# Fitting a nanobody to a Rieske-like domain

The target was a Rieske-like [2Fe-2S] domain-containing protein from Micrococcales. Its site posed a mixed chemical problem: strands bearing small and hydrophobic side chains lay beside an arginine and several glutamates. A binder had to cover nonpolar surface while accommodating charges of both signs.

Target sequence: MTWTAVCRLEELQPERGVAALVGEAQVALFRLLDGTVLGIDHTDPFSGANVMARGIVGTKVVEGEEVPVVTSPMYKQVFDLRTGVCLTDGATMPDRGSLRPRPEEEGRHMDSGNETVTLKTWLVRVNGEAVEVKDART

Starting nanobody: QVQLQESGGGLVQAGGSLRLSCAASGSTFGISSMGWYRQAPGKQRELVAVINSLGTNYADSVKGRFTISRDNAKNTVYLQMDSLRPEDTAVYYCNALQKIDLIRLYWGQGTQVTVSS

This is the structural model for those sequences.
Amino acid sequence: MTWTAVCRLEELQPERGVAALVGEAQVALFRLLDGTVLGIDHTDPFSGANVMARGIVGTKVVEGEEVPVVTSPMYKQVFDLRTGVCLTDGATMPDRGSLRPRPEEEGRHMDSGNETVTLKTWLVRVNGEAVEVKDART
Amino acid sequence: QVQLQESGGGLVQAGGSLRLSCAASGSTFGISSMGWYRQAPGKQRELVAVINSLGTNYADSVKGRFTISRDNAKNTVYLQMDSLRPEDTAVYYCNALQKIDLIRLYWGQGTQVTVSS
């Protein structure tokens, strides 16, 4: 696995996304207000559209911590920019399996759609004004 | 696909000059900027100069000594390096940014510049 340069840092404006091509993959890159650069897949997993770089960047409080997020422009799902985990409907991170409500409410619970929808994230670094990415998997 | 070919590197005495060239070929539509980066052993790659439709930009360490220029007819960018110092010793890489719908960044293979004291 090697670092691949994908754009110049000057292309990244605070809280604006840029789509870049990495081989056949499309990566959405975001520069946060603190200067951190994060990368996720550009493809929205719910719609299949290549739109995530046009998403709205913000923060969401999850279990008392501010988490950087992006909201997809298609169906408004909210994703954690660091982990790629979908946070839509204010669902709390990982403790989802603890207690279910009444059986009738479980019929409304999207169990078959409750599997965590996760966008692929990329390792990102800045090297000599180049923004570089690396696949987080081997 | 865009291919970048650098030339013009070599060995030069301190105070001397070199001119680097980088020719772009292939599918060159949408190239919005070209530039030069350098990397000395054990160091991070650093920007040297960039040229685009708005003008030029230089690293502070090379201002007044290096000049970037472009020949649009040849799809070629040049780096004139004057008053060379041993600290300028590095591999110099040509770089091109292509912006159509998606950004693609292309790099040359690099050319060695060695400045002897």
């Amino acid at each position: 696995m090697t670092w691949t340069a994908v754009c110049r840092l000057e292309e990244l404006q605070p809280e604006r996304g840029v789509a870049a091509l990495v081989g056949e993959a499309q990566v959405a890159l975001f520069r946060l207000l603190d200067g951190t650069v994060l990368g996720i897949d550009h493809t929205d997993p719910f719609s299949g559209a290549n739109v995530m770089a046009r998403g709205i960047v913000g923060t969401k409080v999850v279990e008392g911590e501010e988490v950087p997020v992006v909201t997809s422009p298609m169906y408004k799902q909210v994703f954690d920019l660091r982990t790629g985990v979908c946070l839509t409907d204010g669902a709390t991170m990982p403790d989802r399996g603890s207690l279910r409500p009444r059986p009738e409410e479980e019929g409304r619970h999207m169990d078959s759609g409750n599997e965590t929808v996760t966008l692929k994230t990329w390792l990102v670094r800045v090297n000599g004004e180049a923004v570089e990415v690396k696949d987080a998997r081997t | 696909q865009v291919q970048l070919q650098e030339s013009g590197g070599g060995l030069v005495q301190a105070g001397g000059s070199l001119r680097l060239s980088c020719a772009a070929s292939g599918s060159t539509f949408g190239i919005s900027s070209m530039g030069w980066y350098r990397q000395a052993p054990g160091k991070q790659r650093e920007l040297v100069a960039v040229i685009n439709s708005l003008g030029t930009n230089y690293a502070d360490s090379v201002k007044g000594r290096f000049t970037i220029s472009r020949d649009n007819a040849k799809n070629t960018v040049y780096l004139q390096m004057d008053s060379l110092r041993p600290e300028d010793t590095a591999v110099y890489y040509c770089n091109a940014l292509q912006k159509i719908d998606l950004i693609r960044l292309y790099w040359g293979q690099g050319t060695q510049v060695t400045v002897s004291s």

Structures and outcomes were computed, not measured, with each effect judged by comparing predicted interfaces. Numbering is sequential along each chain rather than by an antibody scheme. Every change was made in the nanobody and compared with the baseline, the best design up to that point.

## p.Asn95Met

Asn95, in CDR3, hydrogen-bonded to the target's Arg8. With methionine there, predicted affinity fell sharply, and no reliable pose emerged. A thioether is a poor substitute for an amide oxygen as a partner for arginine, which may explain the loss.

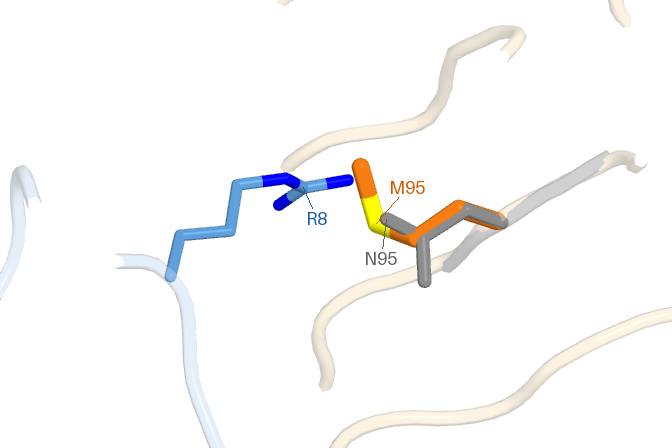
The change p.Asn95Met, overlaid on the baseline pose near target Arg8, with the old side chain gray, the new one orange and target residues blue. In every panel, a dashed line is a polar contact in that particular model; the discussion ignores those that don't recur across predictions.

## p.Leu97Asn

Leu97 of CDR3 rested against the target's Arg8 and Glu11. Asparagine brought a large decrease in predicted affinity and left the binding mode uncertain. Although both neighbors are charged, their side chains have nonpolar stems, which leucine probably covered better than an amide could.

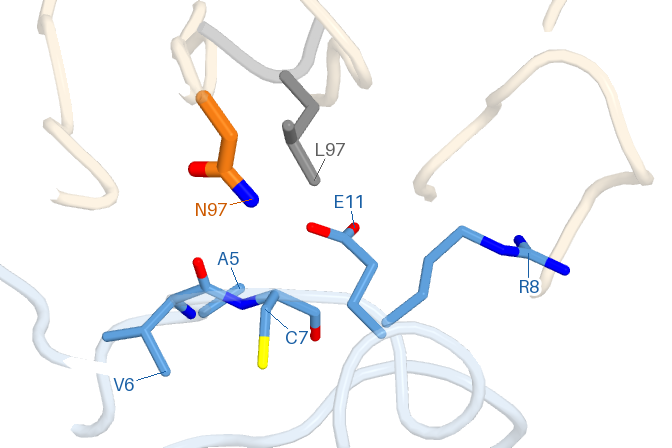
The change p.Leu97Asn, with target residues Ala5 to Arg8 and Glu11.

## p.Leu102Ser

Further along CDR3, Leu102 lay against the target's Ala19, Leu21 and Gln26. Predicted affinity fell steeply with serine, and the nanobody could not be placed with confidence. The small polar side chain likely left this mostly hydrophobic patch uncovered.

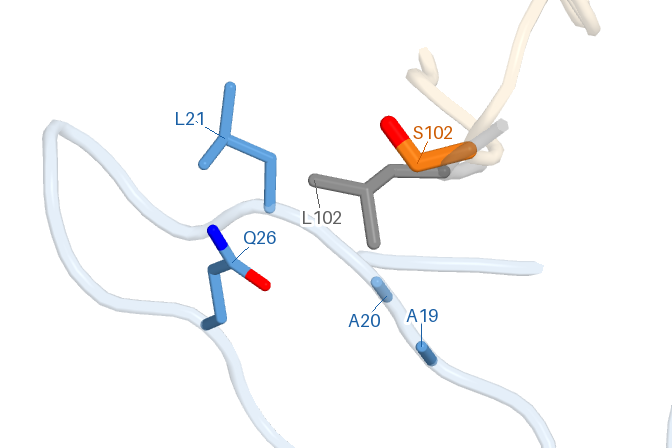
The change p.Leu102Ser, overlaid on the baseline pose beside target Ala19, Ala20, Leu21 and Gln26.

## p.Arg104Met

Arg104, also in CDR3, touched the target's Leu21. Substituting methionine decreased predicted affinity greatly, with no dependable pose. Methionine should be able to pack against leucine, so that contact did not explain the result.

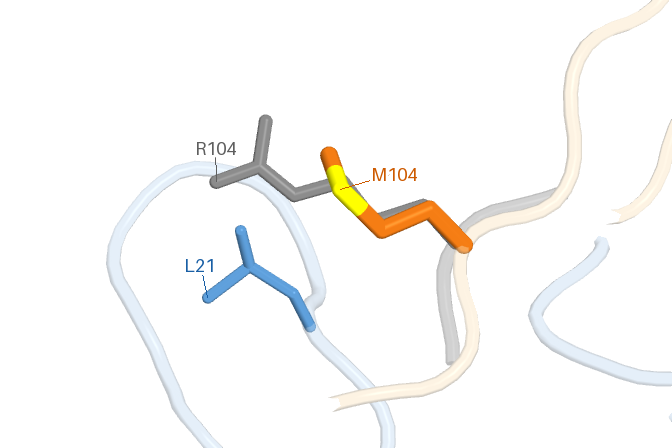
The change p.Arg104Met, overlaid on the baseline pose next to target Leu21.

## p.Arg104Lys

Lysine retained the positive charge and long stem of the arginine beside target Leu21. Predicted affinity dropped far below the baseline, and the pose was unresolved. Charge alone was evidently insufficient; arginine's flat guanidinium group may have mattered.

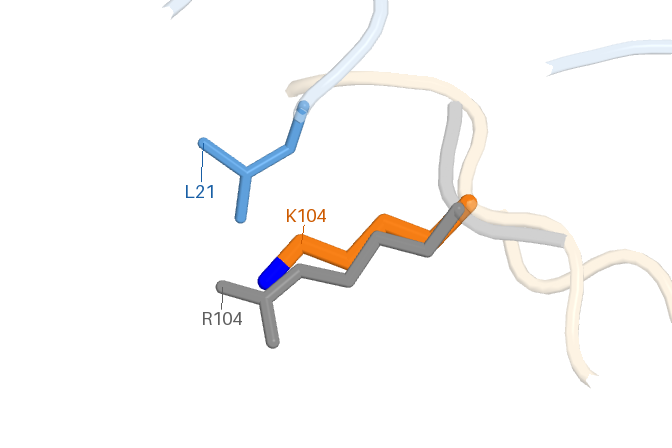
The change p.Arg104Lys, overlaid on the baseline pose next to target Leu21.

## p.Leu102Phe

This variant put an aromatic ring where leucine had met the target's Ala19, Leu21 and Gln26. A large fall in predicted affinity followed, without a trustworthy pose. Since phenylalanine is also hydrophobic, its size or shape was the likelier problem.

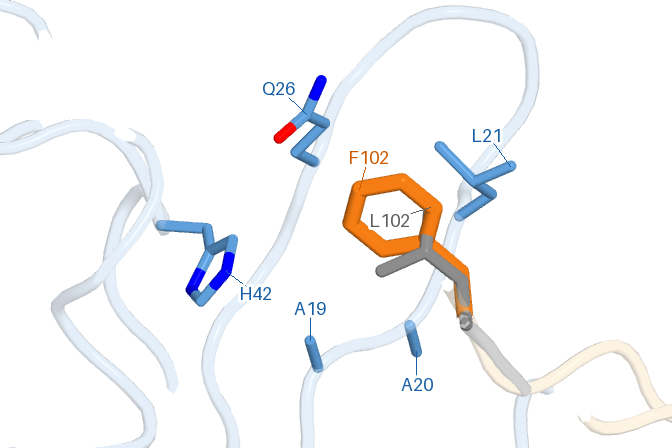
The change p.Leu102Phe, with target Ala19, Ala20, Leu21, Gln26 and His42.

## p.Leu102Asn

Asparagine offered the same target patch a branched side chain close to leucine in outline, but polar. Predicted affinity decreased sharply, and no convincing complex formed. Together, the substitutions here suggested a need for both leucine's shape and its hydrophobicity.

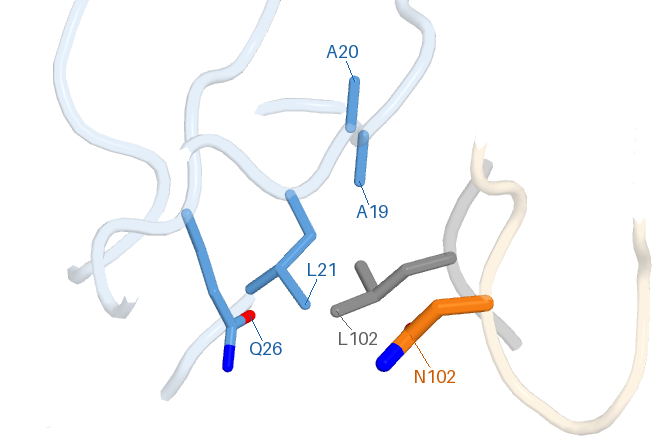
The change p.Leu102Asn, overlaid on the baseline pose beside target Ala19, Ala20, Leu21 and Gln26.

## p.Leu105Gly

Leu105 of CDR3 covered Ala5 and Val6 on a target strand. When glycine replaced it, predicted affinity fell heavily and the placement became unreliable. Removing the side chain presumably gave up nonpolar packing and may also have loosened the loop.

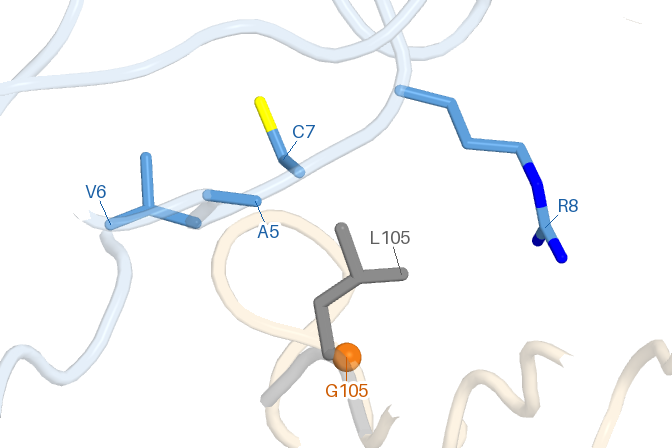
The change p.Leu105Gly, overlaid on the baseline pose along target residues Ala5 to Arg8.

## p.Arg104Asn

Here a short, neutral amide replaced the arginine that contacted target Leu21. The decrease in predicted affinity was large, and the pose indeterminate. Nonpolar, cationic and polar replacements had all fared poorly, pointing to a role for arginine that its contact with Leu21 did not reveal.

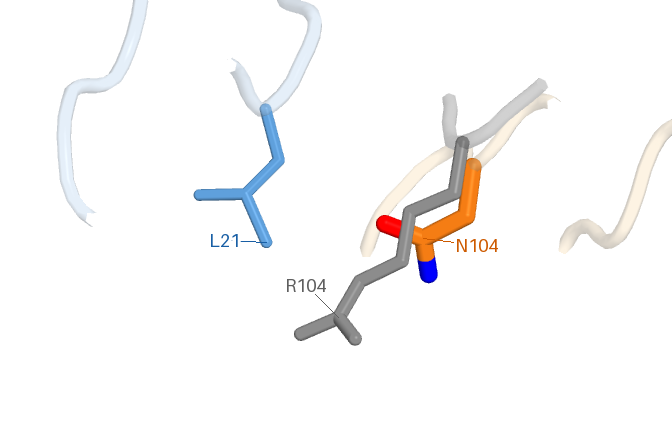
The change p.Arg104Asn, overlaid on the baseline pose next to target Leu21.

## p.Leu105Arg

Arginine introduced length and charge where leucine had packed against the target's Ala5 and Val6. Predicted affinity fell a long way, with no well-defined pose. A positive charge probably suited neither this nonpolar surface nor the target's nearby Arg8.

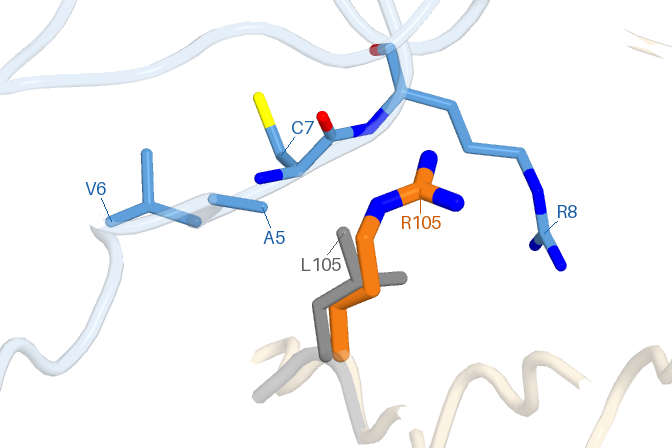
The change p.Leu105Arg, overlaid on the baseline pose along target residues Ala5 to Arg8.

## p.Asn52Asp

Asn52, in CDR2, had no consistent contact with the target. Changing it to aspartate greatly decreased predicted affinity and left the complex in doubt. No lost contact accounted for this, but the new negative charge may have been repelled by the target's Glu10 and Glu11.

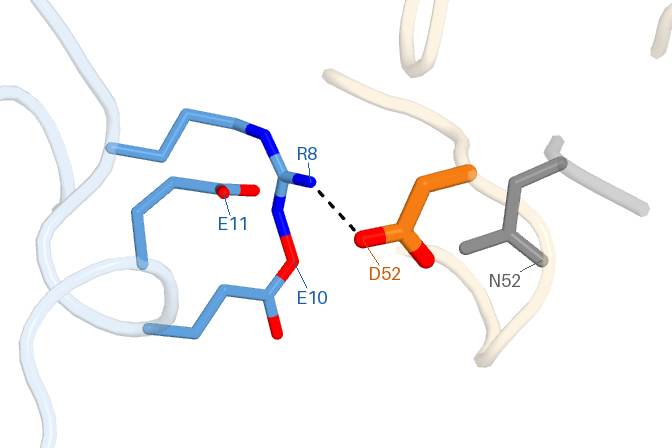
The change p.Asn52Asp, with target Arg8, Glu10 and Glu11.

## p.Asn95Tyr

Tyrosine, which can also hydrogen-bond, replaced the asparagine paired with target Arg8. Predicted affinity fell sharply, and no credible pose was found. Like methionine, tyrosine is larger than asparagine, so the position seemed to need a compact, precisely placed acceptor.

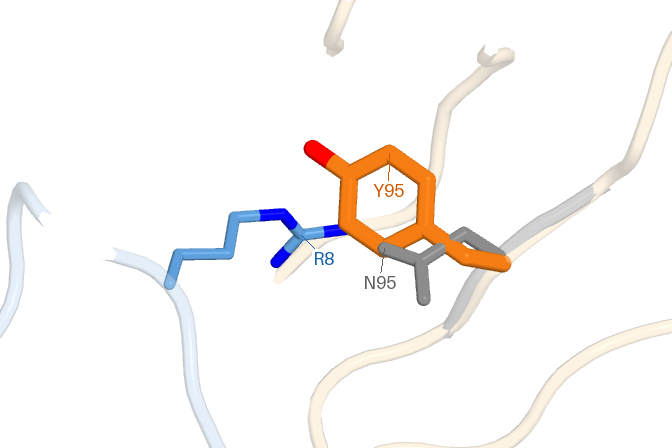
The change p.Asn95Tyr, overlaid on the baseline pose near target Arg8.

## p.Asn52Arg

This variant replaced Asn52, which lacked a steady target partner, with a long cationic side chain. Predicted affinity rose, and the variant became the baseline. Arg52 only grazed the target's Glu10, but attraction to that acidic helical stretch would fit the opposite effects of arginine and aspartate.

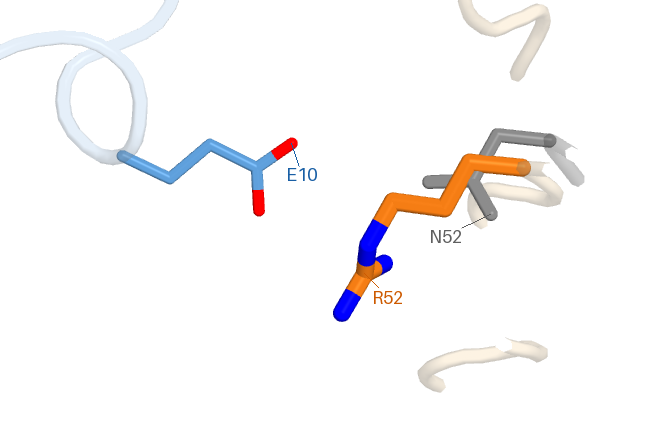
The change p.Asn52Arg, with target Glu10.

## p.Ile103Thr

Ile103 of CDR3 nestled among the target's Cys7, Glu11, Val18 and Ala20, while its backbone hydrogen-bonded to those of Ala19 and Leu21. Threonine caused a large decrease in predicted affinity, and the pose was no longer secure. It kept the β-branching that suits strand pairing, but probably filled less space and put a hydroxyl in largely nonpolar surroundings.

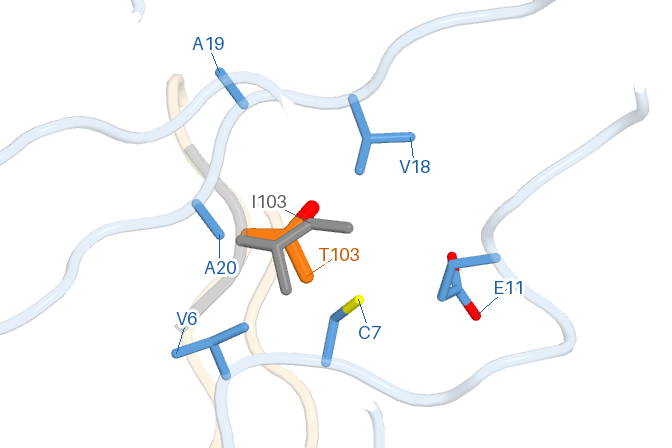
The change p.Ile103Thr, with target Val6, Cys7, Glu11, Val18, Ala19 and Ala20.

## p.Leu105Phe

In the baseline carrying Arg52, Leu105 lay along the target strand from Ala5 to Arg8. With phenylalanine, predicted affinity increased greatly, and this change was kept too. Phe105 touched the same residues, while the nanobody's Leu97 gained contact with target Cys7. The broad ring likely covered the strand more fully, consistent with the losses from glycine and arginine.

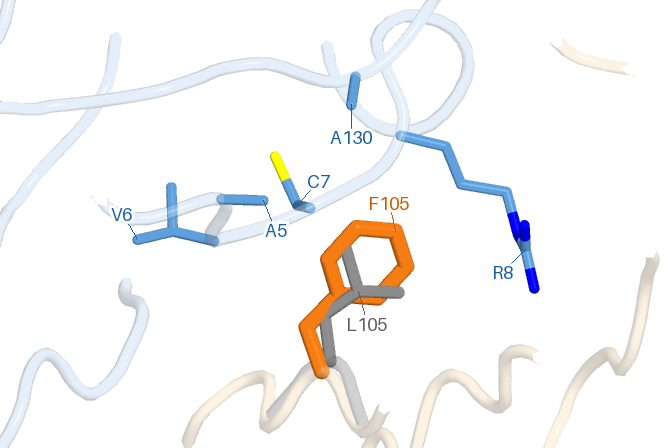
The change p.Leu105Phe, with target residues Ala5 to Arg8 and Ala130.

## p.Asp101Pro

Asp101, in CDR3, made no sustained contact with the target. On a baseline holding Arg52 and Phe105, proline raised predicted affinity and was retained. Pro101 just brushed the target's Ala19, and the nanobody's Leu102 gained packing against target Ala20. Proline may have steadied the loop, though removing a negative charge could also have helped.

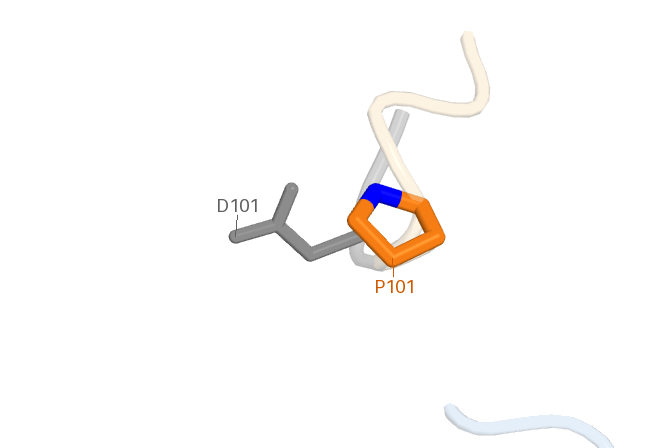
The change p.Asp101Pro, with no target residue close enough to be drawn.

## The resulting design

The best design combined p.Asn52Arg + p.Asp101Pro + p.Leu105Phe. Its predicted affinity was far above that of the start, and its interface was modelled with confidence.

Final nanobody: QVQLQESGGGLVQAGGSLRLSCAASGSTFGISSMGWYRQAPGKQRELVAVIRSLGTNYADSVKGRFTISRDNAKNTVYLQMDSLRPEDTAVYYCNALQKIPLIRFYWGQGTQVTVSS

In this complex, Arg52 formed a salt bridge with target Glu10. The framework also took part: Tyr37 hydrogen-bonded to target Arg8, Arg45 paired with Glu132, and Gln44, Leu47 and Trp107 packed against Asn127, Glu129 and Ala5, respectively. None of these framework contacts could be credited to a single change.

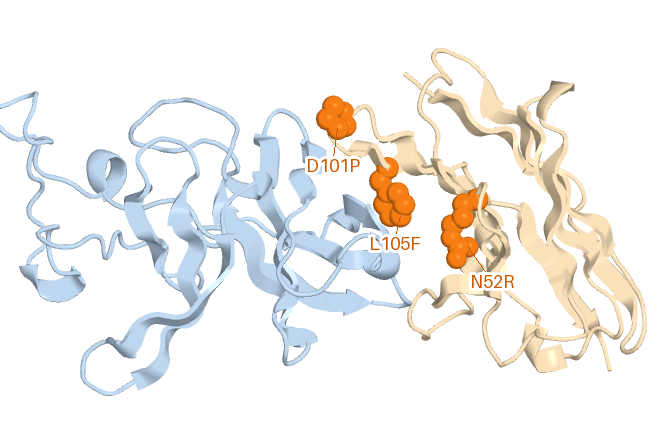
The whole final complex, with the target pale blue, the nanobody pale orange and side chains differing from the start as orange spheres.

## What this target wants from a binder

The predictions favored a hydrophobic CDR3 fitted closely to the target's strands. Ile103 supplied both backbone pairing and packing. Position 102 preferred leucine over smaller, polar or aromatic replacements, whereas position 105 did best with an aromatic ring along target Ala5 to Arg8. Leu97 covered the stems of target Arg8 and Glu11, and proline suited position 101.

Around this core, the predictions favored a compact acceptor at position 95, where asparagine joined the binder's Ser33 and Tyr37 in hydrogen-bonding to target Arg8. Positive side chains faced the target's glutamates, Arg52 at Glu10 and the untested Lys99 at Glu11. Arg104 was worth keeping, although the reason stayed unclear.

The modelled outcomes argued against an acid at position 52, larger side chains at 95, polar ones at 97, 102 or 103, and glycine or arginine at 105.